An asparagine near the start of a helix marks the site on this target, a DUF4428 domain-containing protein. The binder is an 81-residue minibinder whose helices end in a long acidic tail. All structures and effects described here are computational predictions, evaluated at the binding interface rather than measured.

Target sequence: MRKVYCDYCGRQAEYVDSKVIYGKSYGMMYLCRNCMAYVGVHKGTDKPLGRLANAELRCWKKRAHAVFDPLWQRGRFRGHRNAAYGWLAQKMGLPVEQTHIGMFDVAQCRKAIHIIENETRGGSSHG

Starting binder sequence: MSIIEILIFLRKFLKKAAEKGDEELFFALMDFFFYLIDTNTFNEKDEAIVQQILALINRYMAKLPFSREDYDDDDDDDDYQ

Predicted complex (target, then binder):
Amino acid sequence: MRKVYCDYCGRQAEYVDSKVIYGKSYGMMYLCRNCMAYVGVHKGTDKPLGRLANAELRCWKKRAHAVFDPLWQRGRFRGHRNAAYGWLAQKMGLPVEQTHIGMFDVAQCRKAIHIIENETRGGSSHG
Amino acid sequence: MSIIEILIFLRKFLKKAAEKGDEELFFALMDFFFYLIDTNTFNEKDEAIVQQILALINRYMAKLPFSREDYDDDDDDDDYQ
Repeated sequence: MRKVYCDYCGRQAEYVDSKVIYGKSYGMMYLCRNCMAYVGVHKGTDKPLGRLANAELRCWKKRAHAVFDPLWQRGRFRGHRNAAYGWLAQKMGLPVEQTHIGMFDVAQCRKAIHIIENETRGGSSHG
Repeated sequence: MSIIEILIFLRKFLKKAAEKGDEELFFALMDFFFYLIDTNTFNEKDEAIVQQILALINRYMAKLPFSREDYDDDDDDDDYQ
């Protein structure tokens, strides 16, 4: 049995049907009820998609995607999601294998947002 | 040398590094490419080669074992209803 632990409290996460959170099943998840942190799994596996995320981290990941995804959907890296992550890795000073928003903590999400906004909205600074 | 000549050369060496499986060289060339696009503006002529390099990098990155499913984004989970 795969053992997955909550980064917030250290307790072992429960492997449960996601309907306990959403009222409707979207597959299995790892859930820490103490922290209300959770993460889904890769299709057809019990491998977590990333780290368990509490409400705060989930919000920051959504914000990070809001600025990042346009870069590869229609911007400089359009059609090239993996290349966009290669660029982000360089800008953040992270190894490529550690540079996916799904793997980020709050600080990394904030740094990514700052980097991306400065590269795309340099004129919006009030300095 | 002109920026387009540098880009053509860079594309050639990225291809060779990928074919040889020289990951260290590939990443060094990739980092140089990202430096170029961060520090230069490109006209319409240059944009075509820039897109070819991006496609090459994207394909290479997609094939790496450690960049695959195991840590793919999970923020699609945030859109659950």

The starting binder lays its second and third helices against the target, around target residues Arg76 to Lys91, while its tail reaches neighboring loops. Every edit is made in the binder, and each design is built on and compared with the baseline, the best design so far.

The first design, L54Y+Y71L, changes a third-helix leucine that packs against target Phe77 and His80, and a tail tyrosine resting on target Met103. Predicted affinity shows no real departure from the baseline, and neither edit is kept. The binder adopts a different pose, in which Tyr54 has no stable partner while Leu71 meets target Tyr26, Met29, Tyr38 and Gly40, forming a backbone hydrogen bond with the last. Gains in the tail may offset losses in the helix.

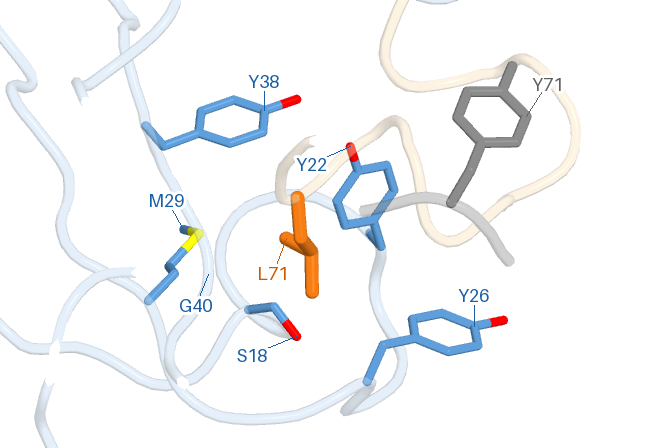
Y71L near target Tyr26, Met29, Tyr38 and Gly40, with the old binder overlaid on the new pose (old side chain gray, new orange, target blue). The close-ups each come from a single predicted structure, whose polar contacts are dashed; the text goes by what most predictions agree on, which may be fewer bonds.

Y71W alone enlarges the tail ring that lies on target Met103. The model expects binding to hold, and Tyr71 stays. The pose shifts and Trp71 only grazes target Leu49, suggesting that the Met103 contact contributes little.

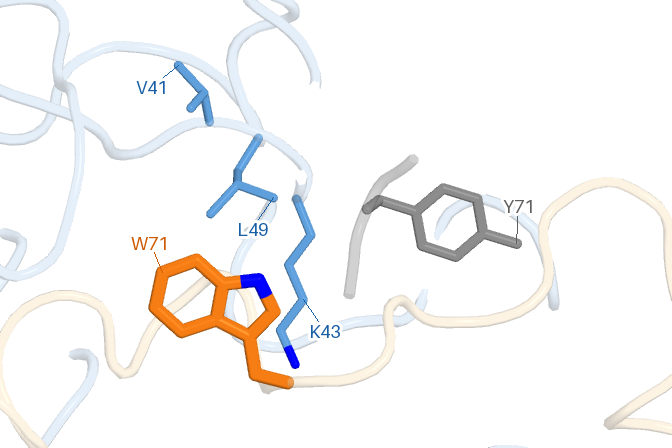
Y71W near target Val41, Lys43 and Leu49, with the old binder overlaid on the new pose.

F34W+Q51I alters a second-helix phenylalanine seated among target Phe77, Gly86, Trp87 and Gln90, and a third-helix glutamine that brushes target Arg76, Arg78 and His80. Predicted affinity is greatly diminished, and the pair is discarded. No reliable pose emerges. Tryptophan may be too large for this seat, or isoleucine ill suited to its polar surroundings, but the two effects cannot be separated.

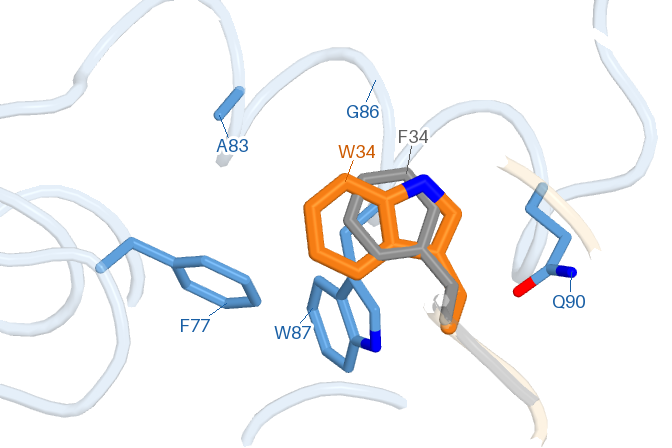
F34W overlaid on the earlier pose, among target Phe77, Gly86, Trp87 and Gln90.

D38E+D73S changes two of the binder's aspartates. Asp38, in the second helix, forms salt bridges with target Arg76 and Lys91 and a hydrogen bond with Trp87. Asp73, in the tail, pairs with target Arg81 and hydrogen-bonds to Tyr85 and the Gly102 backbone. Binding is predicted to be worse than that of the baseline, so both aspartates remain. The model cannot place this variant confidently. Lengthening one acid while removing the other could disturb either polar network.

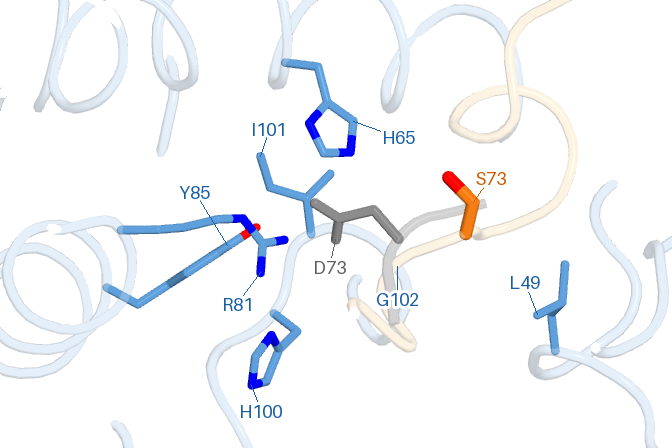
D73S near target Arg81, Tyr85 and Gly102.

N58L+Y71W revisits the tail tyrosine on target Met103 and replaces a third-helix asparagine that packs against target His80 and Asn82 and hydrogen-bonds to the backbone of Arg81, Asn82 and Ala83. The modelled grip loosens sharply, and the design is dropped. It has no trustworthy pose. Since Y71W alone is tolerated, suspicion falls on Leu58, whose side chain cannot form hydrogen bonds.

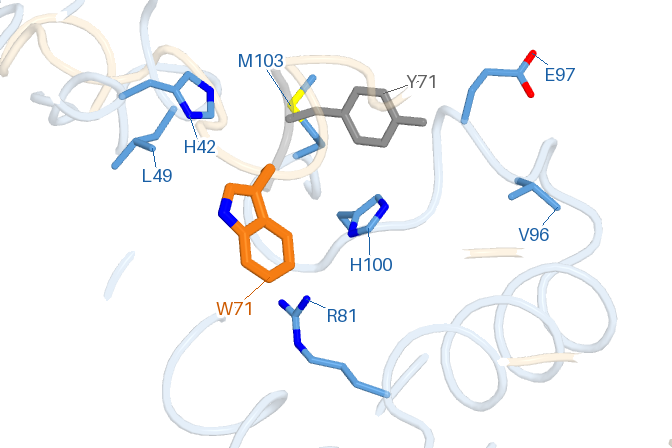
Y71W overlaid on the earlier pose, near target His42, Leu49, His100 and Met103.

A55T+Q81L edits a third-helix alanine that skims target His80 and the binder's last residue, which has no regular partner. The computed interaction is preserved, and the baseline stands. Thr55 still only skims His80, while Leu81 reaches target Tyr22 and Gly40. In the shifted pose, binder Ile37 also meets target Arg76 and binder Asp70 meets target His100, yet these additions bring no evident net gain.

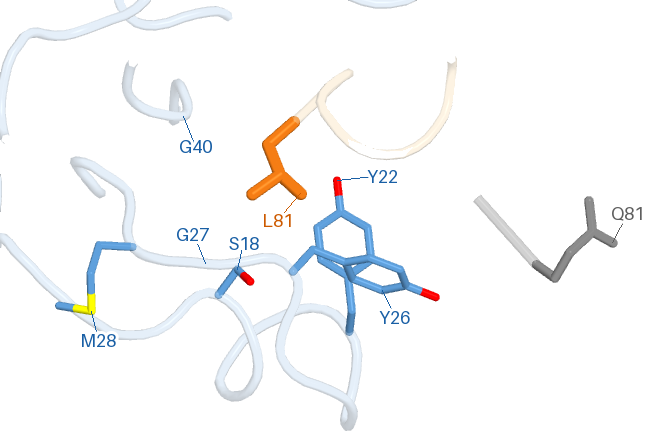
Q81L near target Tyr22, Tyr26 and Gly40, with the old binder overlaid on the new pose.

Q51E+N58D turns two third-helix amides into acids: Gln51, in light contact with target Arg76, Arg78 and His80, and Asn58, bonded to the target backbone from Arg81 to Ala83. Predicted affinity improves, and this design becomes the baseline. The pose shifts, Glu51 packs against and hydrogen-bonds to target His80, and Asp58 keeps the asparagine's contacts. A carboxylate suits the exposed backbone NH groups at the start of a helix, and both acids complement a basic patch, so either edit could be responsible.

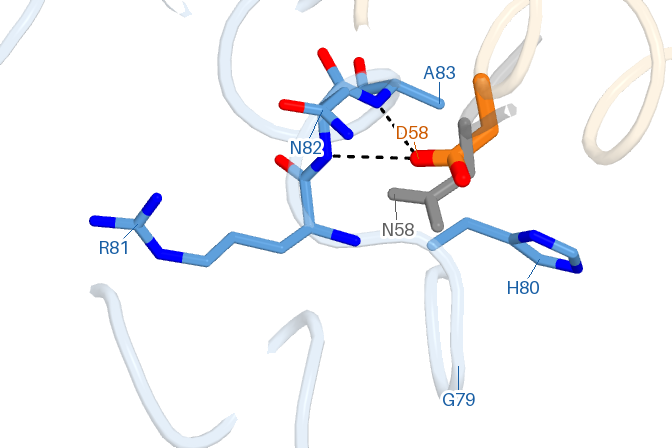
N58D beside target His80, Arg81, Asn82 and Ala83.

A55S adds a hydroxyl to the alanine at the fringe of target His80. The model expects binding to stay level, and the edit is not adopted. Ser55 makes the same glancing contact, as threonine does, so this position seems too peripheral for small substitutions to matter.

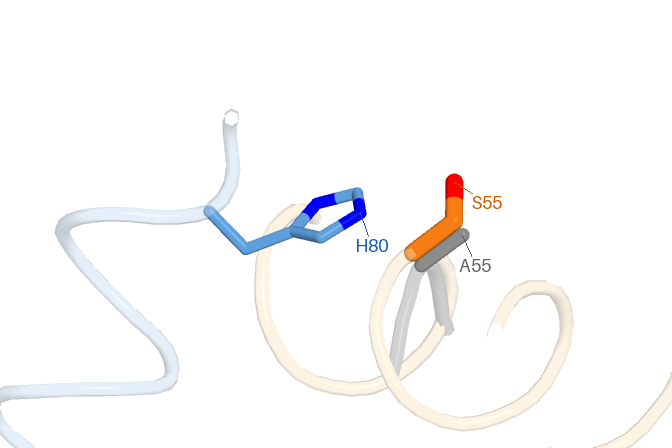
A55S beside target His80.

D70Q+D79W removes two tail charges, at Asp70, which grazes target Leu49 and His100, and Asp79, which rests on target Tyr22. Computed affinity is retained, leaving the baseline in place. Gln70 makes only faint contacts, whereas Trp79 spreads over target Ser18, Tyr22, Tyr26, Met29 and Gly40. As the pose shifts, target Arg81 trades binder Asp73 for Asp74, and binder Phe66 leaves target Val96. The tail appears to exchange one set of contacts for another.

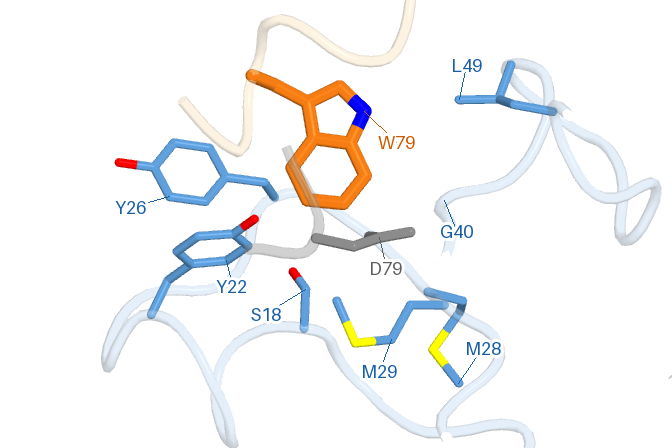
D79W near target Tyr22, Tyr26 and Met29, with the old binder overlaid on the new pose.

D58L alone replaces the aspartate bonded to the backbone of target Arg81, Asn82 and Ala83. Predicted binding is far worse than that of the baseline, and Asp58 is kept. No dependable pose is found. Leucine resembles aspartate in shape but cannot accept hydrogen bonds, so it probably leaves those backbone groups unsatisfied.

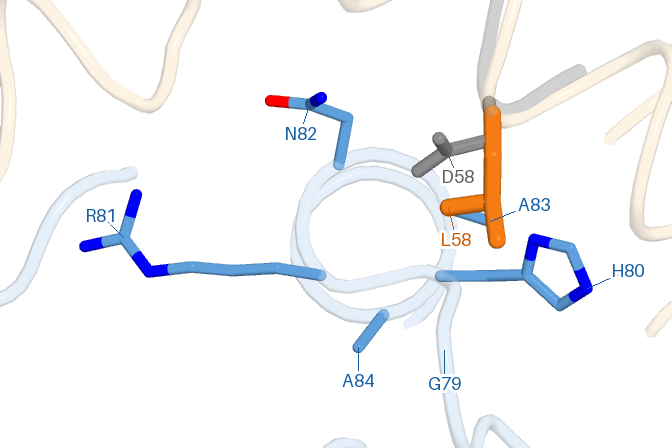
D58L overlaid on the earlier pose, beside target His80 to Ala83.

M30L+D72Y changes a second-helix methionine lying on target Gly86 and a tail aspartate in slight contact with target His42 and Leu49. The predicted grip loosens, and both edits are set aside. Tyr72 packs against target His42 and Arg81 in a shifted pose, but Leu30 has no lasting contact, and binder Asp31 loses its backbone hydrogen bond with target Gln90. The second helix may sit less well, though neither edit is tested alone.

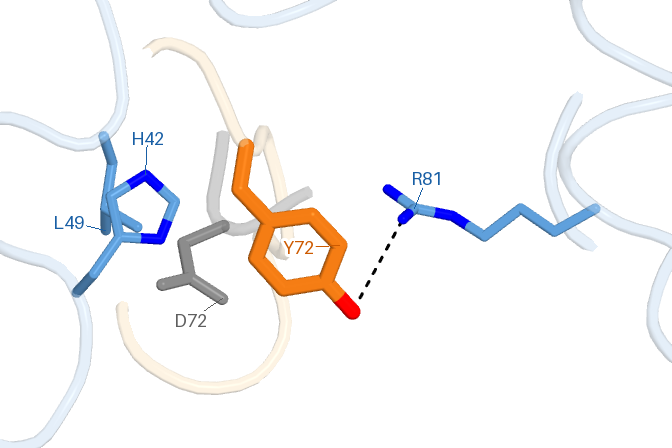
D72Y near target His42, Leu49 and Arg81, with the old binder overlaid on the new pose.

F66R puts a charge just after the third helix, where phenylalanine packs against target Val96, Glu97 and His100. The modelled interaction is essentially unchanged, so Phe66 remains. The pose shifts, Arg66 hydrogen-bonds to target Asn82, and binder Asp38 gains packing against target Trp87. These contacts plausibly compensate for the lost ring.

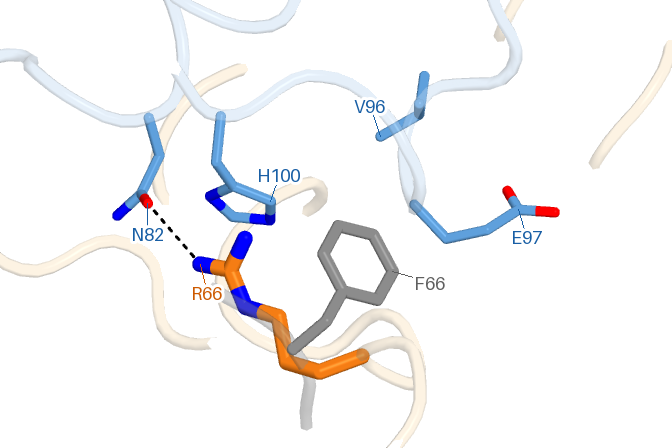
F66R near target Asn82, Val96, Glu97 and His100.

L54S+D58L shrinks the leucine on target Phe77 and His80 and again replaces the aspartate bonded to the target backbone. Predicted affinity declines steeply from the baseline, and the design is abandoned. The binder cannot be positioned with confidence. D58L does as much by itself, so little can be learned about Ser54.

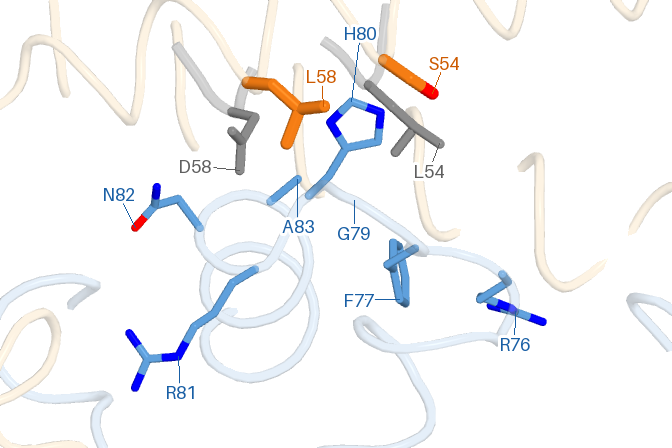
L54S+D58L overlaid on the earlier pose, near target Phe77 and His80 to Ala83.

D74K reverses the charge of a tail residue that has no consistent target contact in the baseline. The model expects binding to rise, and the edit is carried forward. Lys74 has no steady partner either, and binder Asp31 loses its backbone hydrogen bond with target Gln90, so the contacts do not explain the gain.

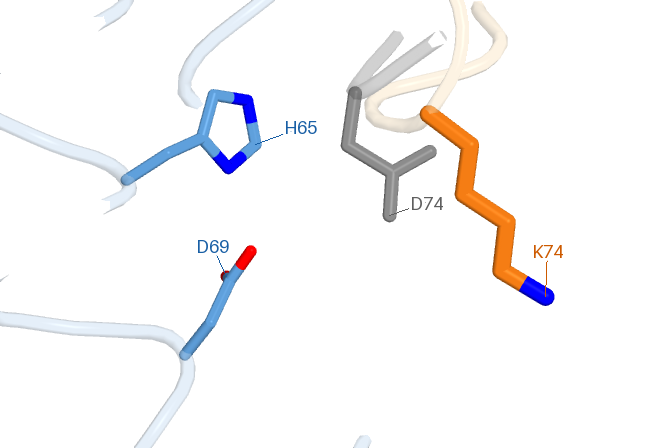
D74K with target His65 and Asp69.

P65Y+D70I edits a proline at the end of the third helix, which has no stable target contact, and a tail aspartate that brushes target His42. Predicted affinity stays about where it was, and neither edit is retained. With a shift in pose, Tyr65 packs against target Asn82, Val96 and His100, and Ile70 against target Glu97. Binder Tyr71 reaches target His100, while binder Met30 leaves target Gly86. Position 65 can evidently reach the target, but the added packing yields no net benefit here.

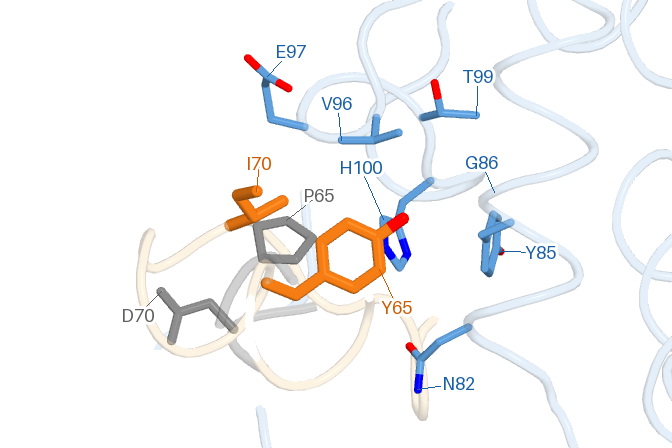
P65Y+D70I near target Asn82, Val96, Glu97 and His100.

M61V+P65R shortens a third-helix methionine that packs against target Asn82 and Val96, and replaces the same unengaged proline. Binding is predicted to be better than that of the baseline, and both edits are adopted. In a shifted pose, Val61 lies on target Asn82 and Gly86. Arg65 hydrogen-bonds to target Asn82, His100 and the Thr99 backbone, and packs against Tyr85, Val96 and His100. Binder Ala62 and Phe66 pick up contacts with target Asn82 and His100, respectively, although binder Met30 leaves target Gly86 and binder Glu23 nears the like-charged target Glu97. Arginine supplies hydrogen bonds not seen with tyrosine, and valine may make room for it, but the credit cannot be divided.

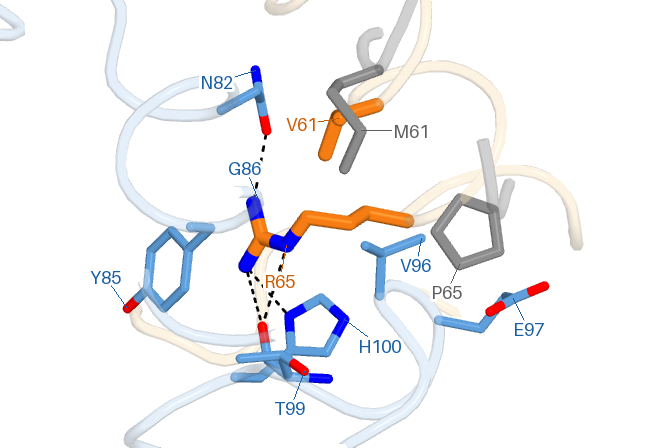
M61V+P65R near target Asn82, Tyr85, Val96, Thr99 and His100.

D38E alone lengthens the acid that engages target Arg76, Trp87 and Lys91, close to target Glu119. The computed grip neither tightens nor loosens, and Asp38 stays. Glu38 keeps the bonds to Trp87 and Lys91 but loses the Arg76 salt bridge, and binder Asp70 loses a backbone hydrogen bond with target His42. Either acid seems acceptable, which hints that D73S, or the combination, caused the earlier decline, though that baseline differed.

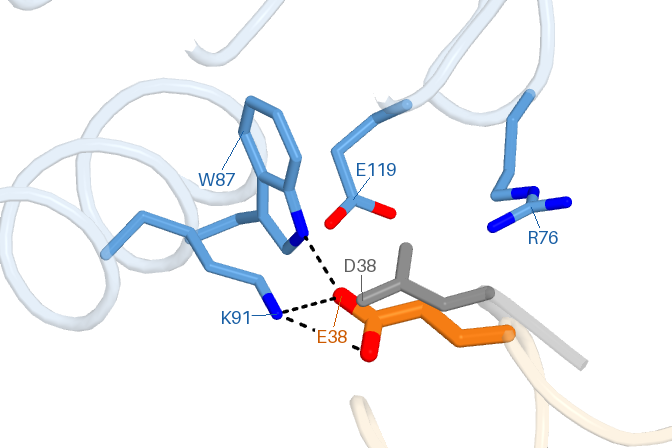
D38E among target Arg76, Trp87, Lys91 and Glu119.

Y80F removes the hydroxyl from a tail tyrosine that packs against target Tyr22 and Tyr26. The predicted interaction is preserved, and the edit is not kept. Phe80 holds both contacts and adds target Ser18, Met29, Tyr38 and Gly40, suggesting that the hydroxyl is dispensable and that wider coverage here adds little.

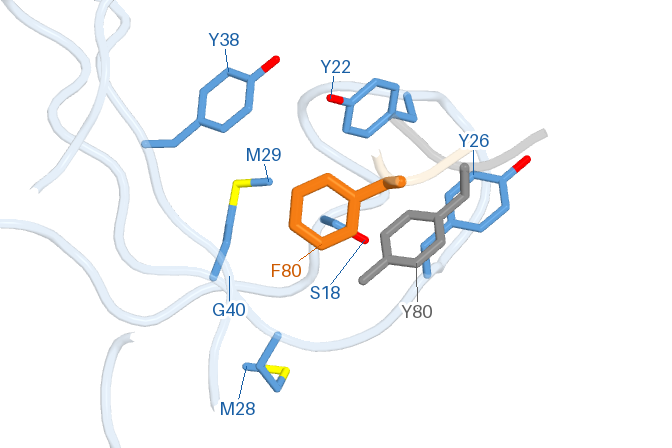
Y80F near target Tyr22, Tyr26, Met29 and Tyr38.

The best design overall is Q51E+N58D+M61V+P65R+D74K. It has a confidently modelled interface and is predicted to bind far better than the starting binder.

Final binder sequence: MSIIEILIFLRKFLKKAAEKGDEELFFALMDFFFYLIDTNTFNEKDEAIVEQILALIDRYVAKLRFSREDYDDKDDDDDYQ

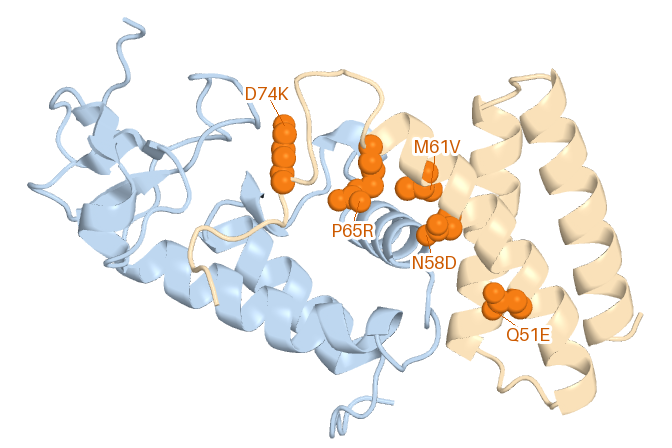
The final complex, with the target pale blue, the binder pale orange and the side chains that differ from the start shown as orange spheres.

The predictions favor, above all, a small hydrogen-bond acceptor at binder position 58, facing the backbone of target Arg81 to Ala83. The best design has aspartate there, with Glu51 bonded to target His80. Beside this anchor, binder Phe34 and Leu54 provide hydrophobic packing around target Phe77, and either acid at binder position 38 serves target Trp87 and Lys91. At the end of the third helix, the model favors compact Val61 together with Arg65, which both packs and donates hydrogen bonds between target Asn82 and His100. In the tail it prefers lysine to aspartate at position 74, for reasons that remain unclear.

The clearest thing to avoid is leucine at binder position 58, which sharply lowers predicted binding in every design that carries it. F34W+Q51I, D38E+D73S and M30L+D72Y are also disfavored, though only as pairs. Extra hydrophobic contact between the tail and the target's Tyr22 and Tyr26 patch repeatedly brings no predicted gain.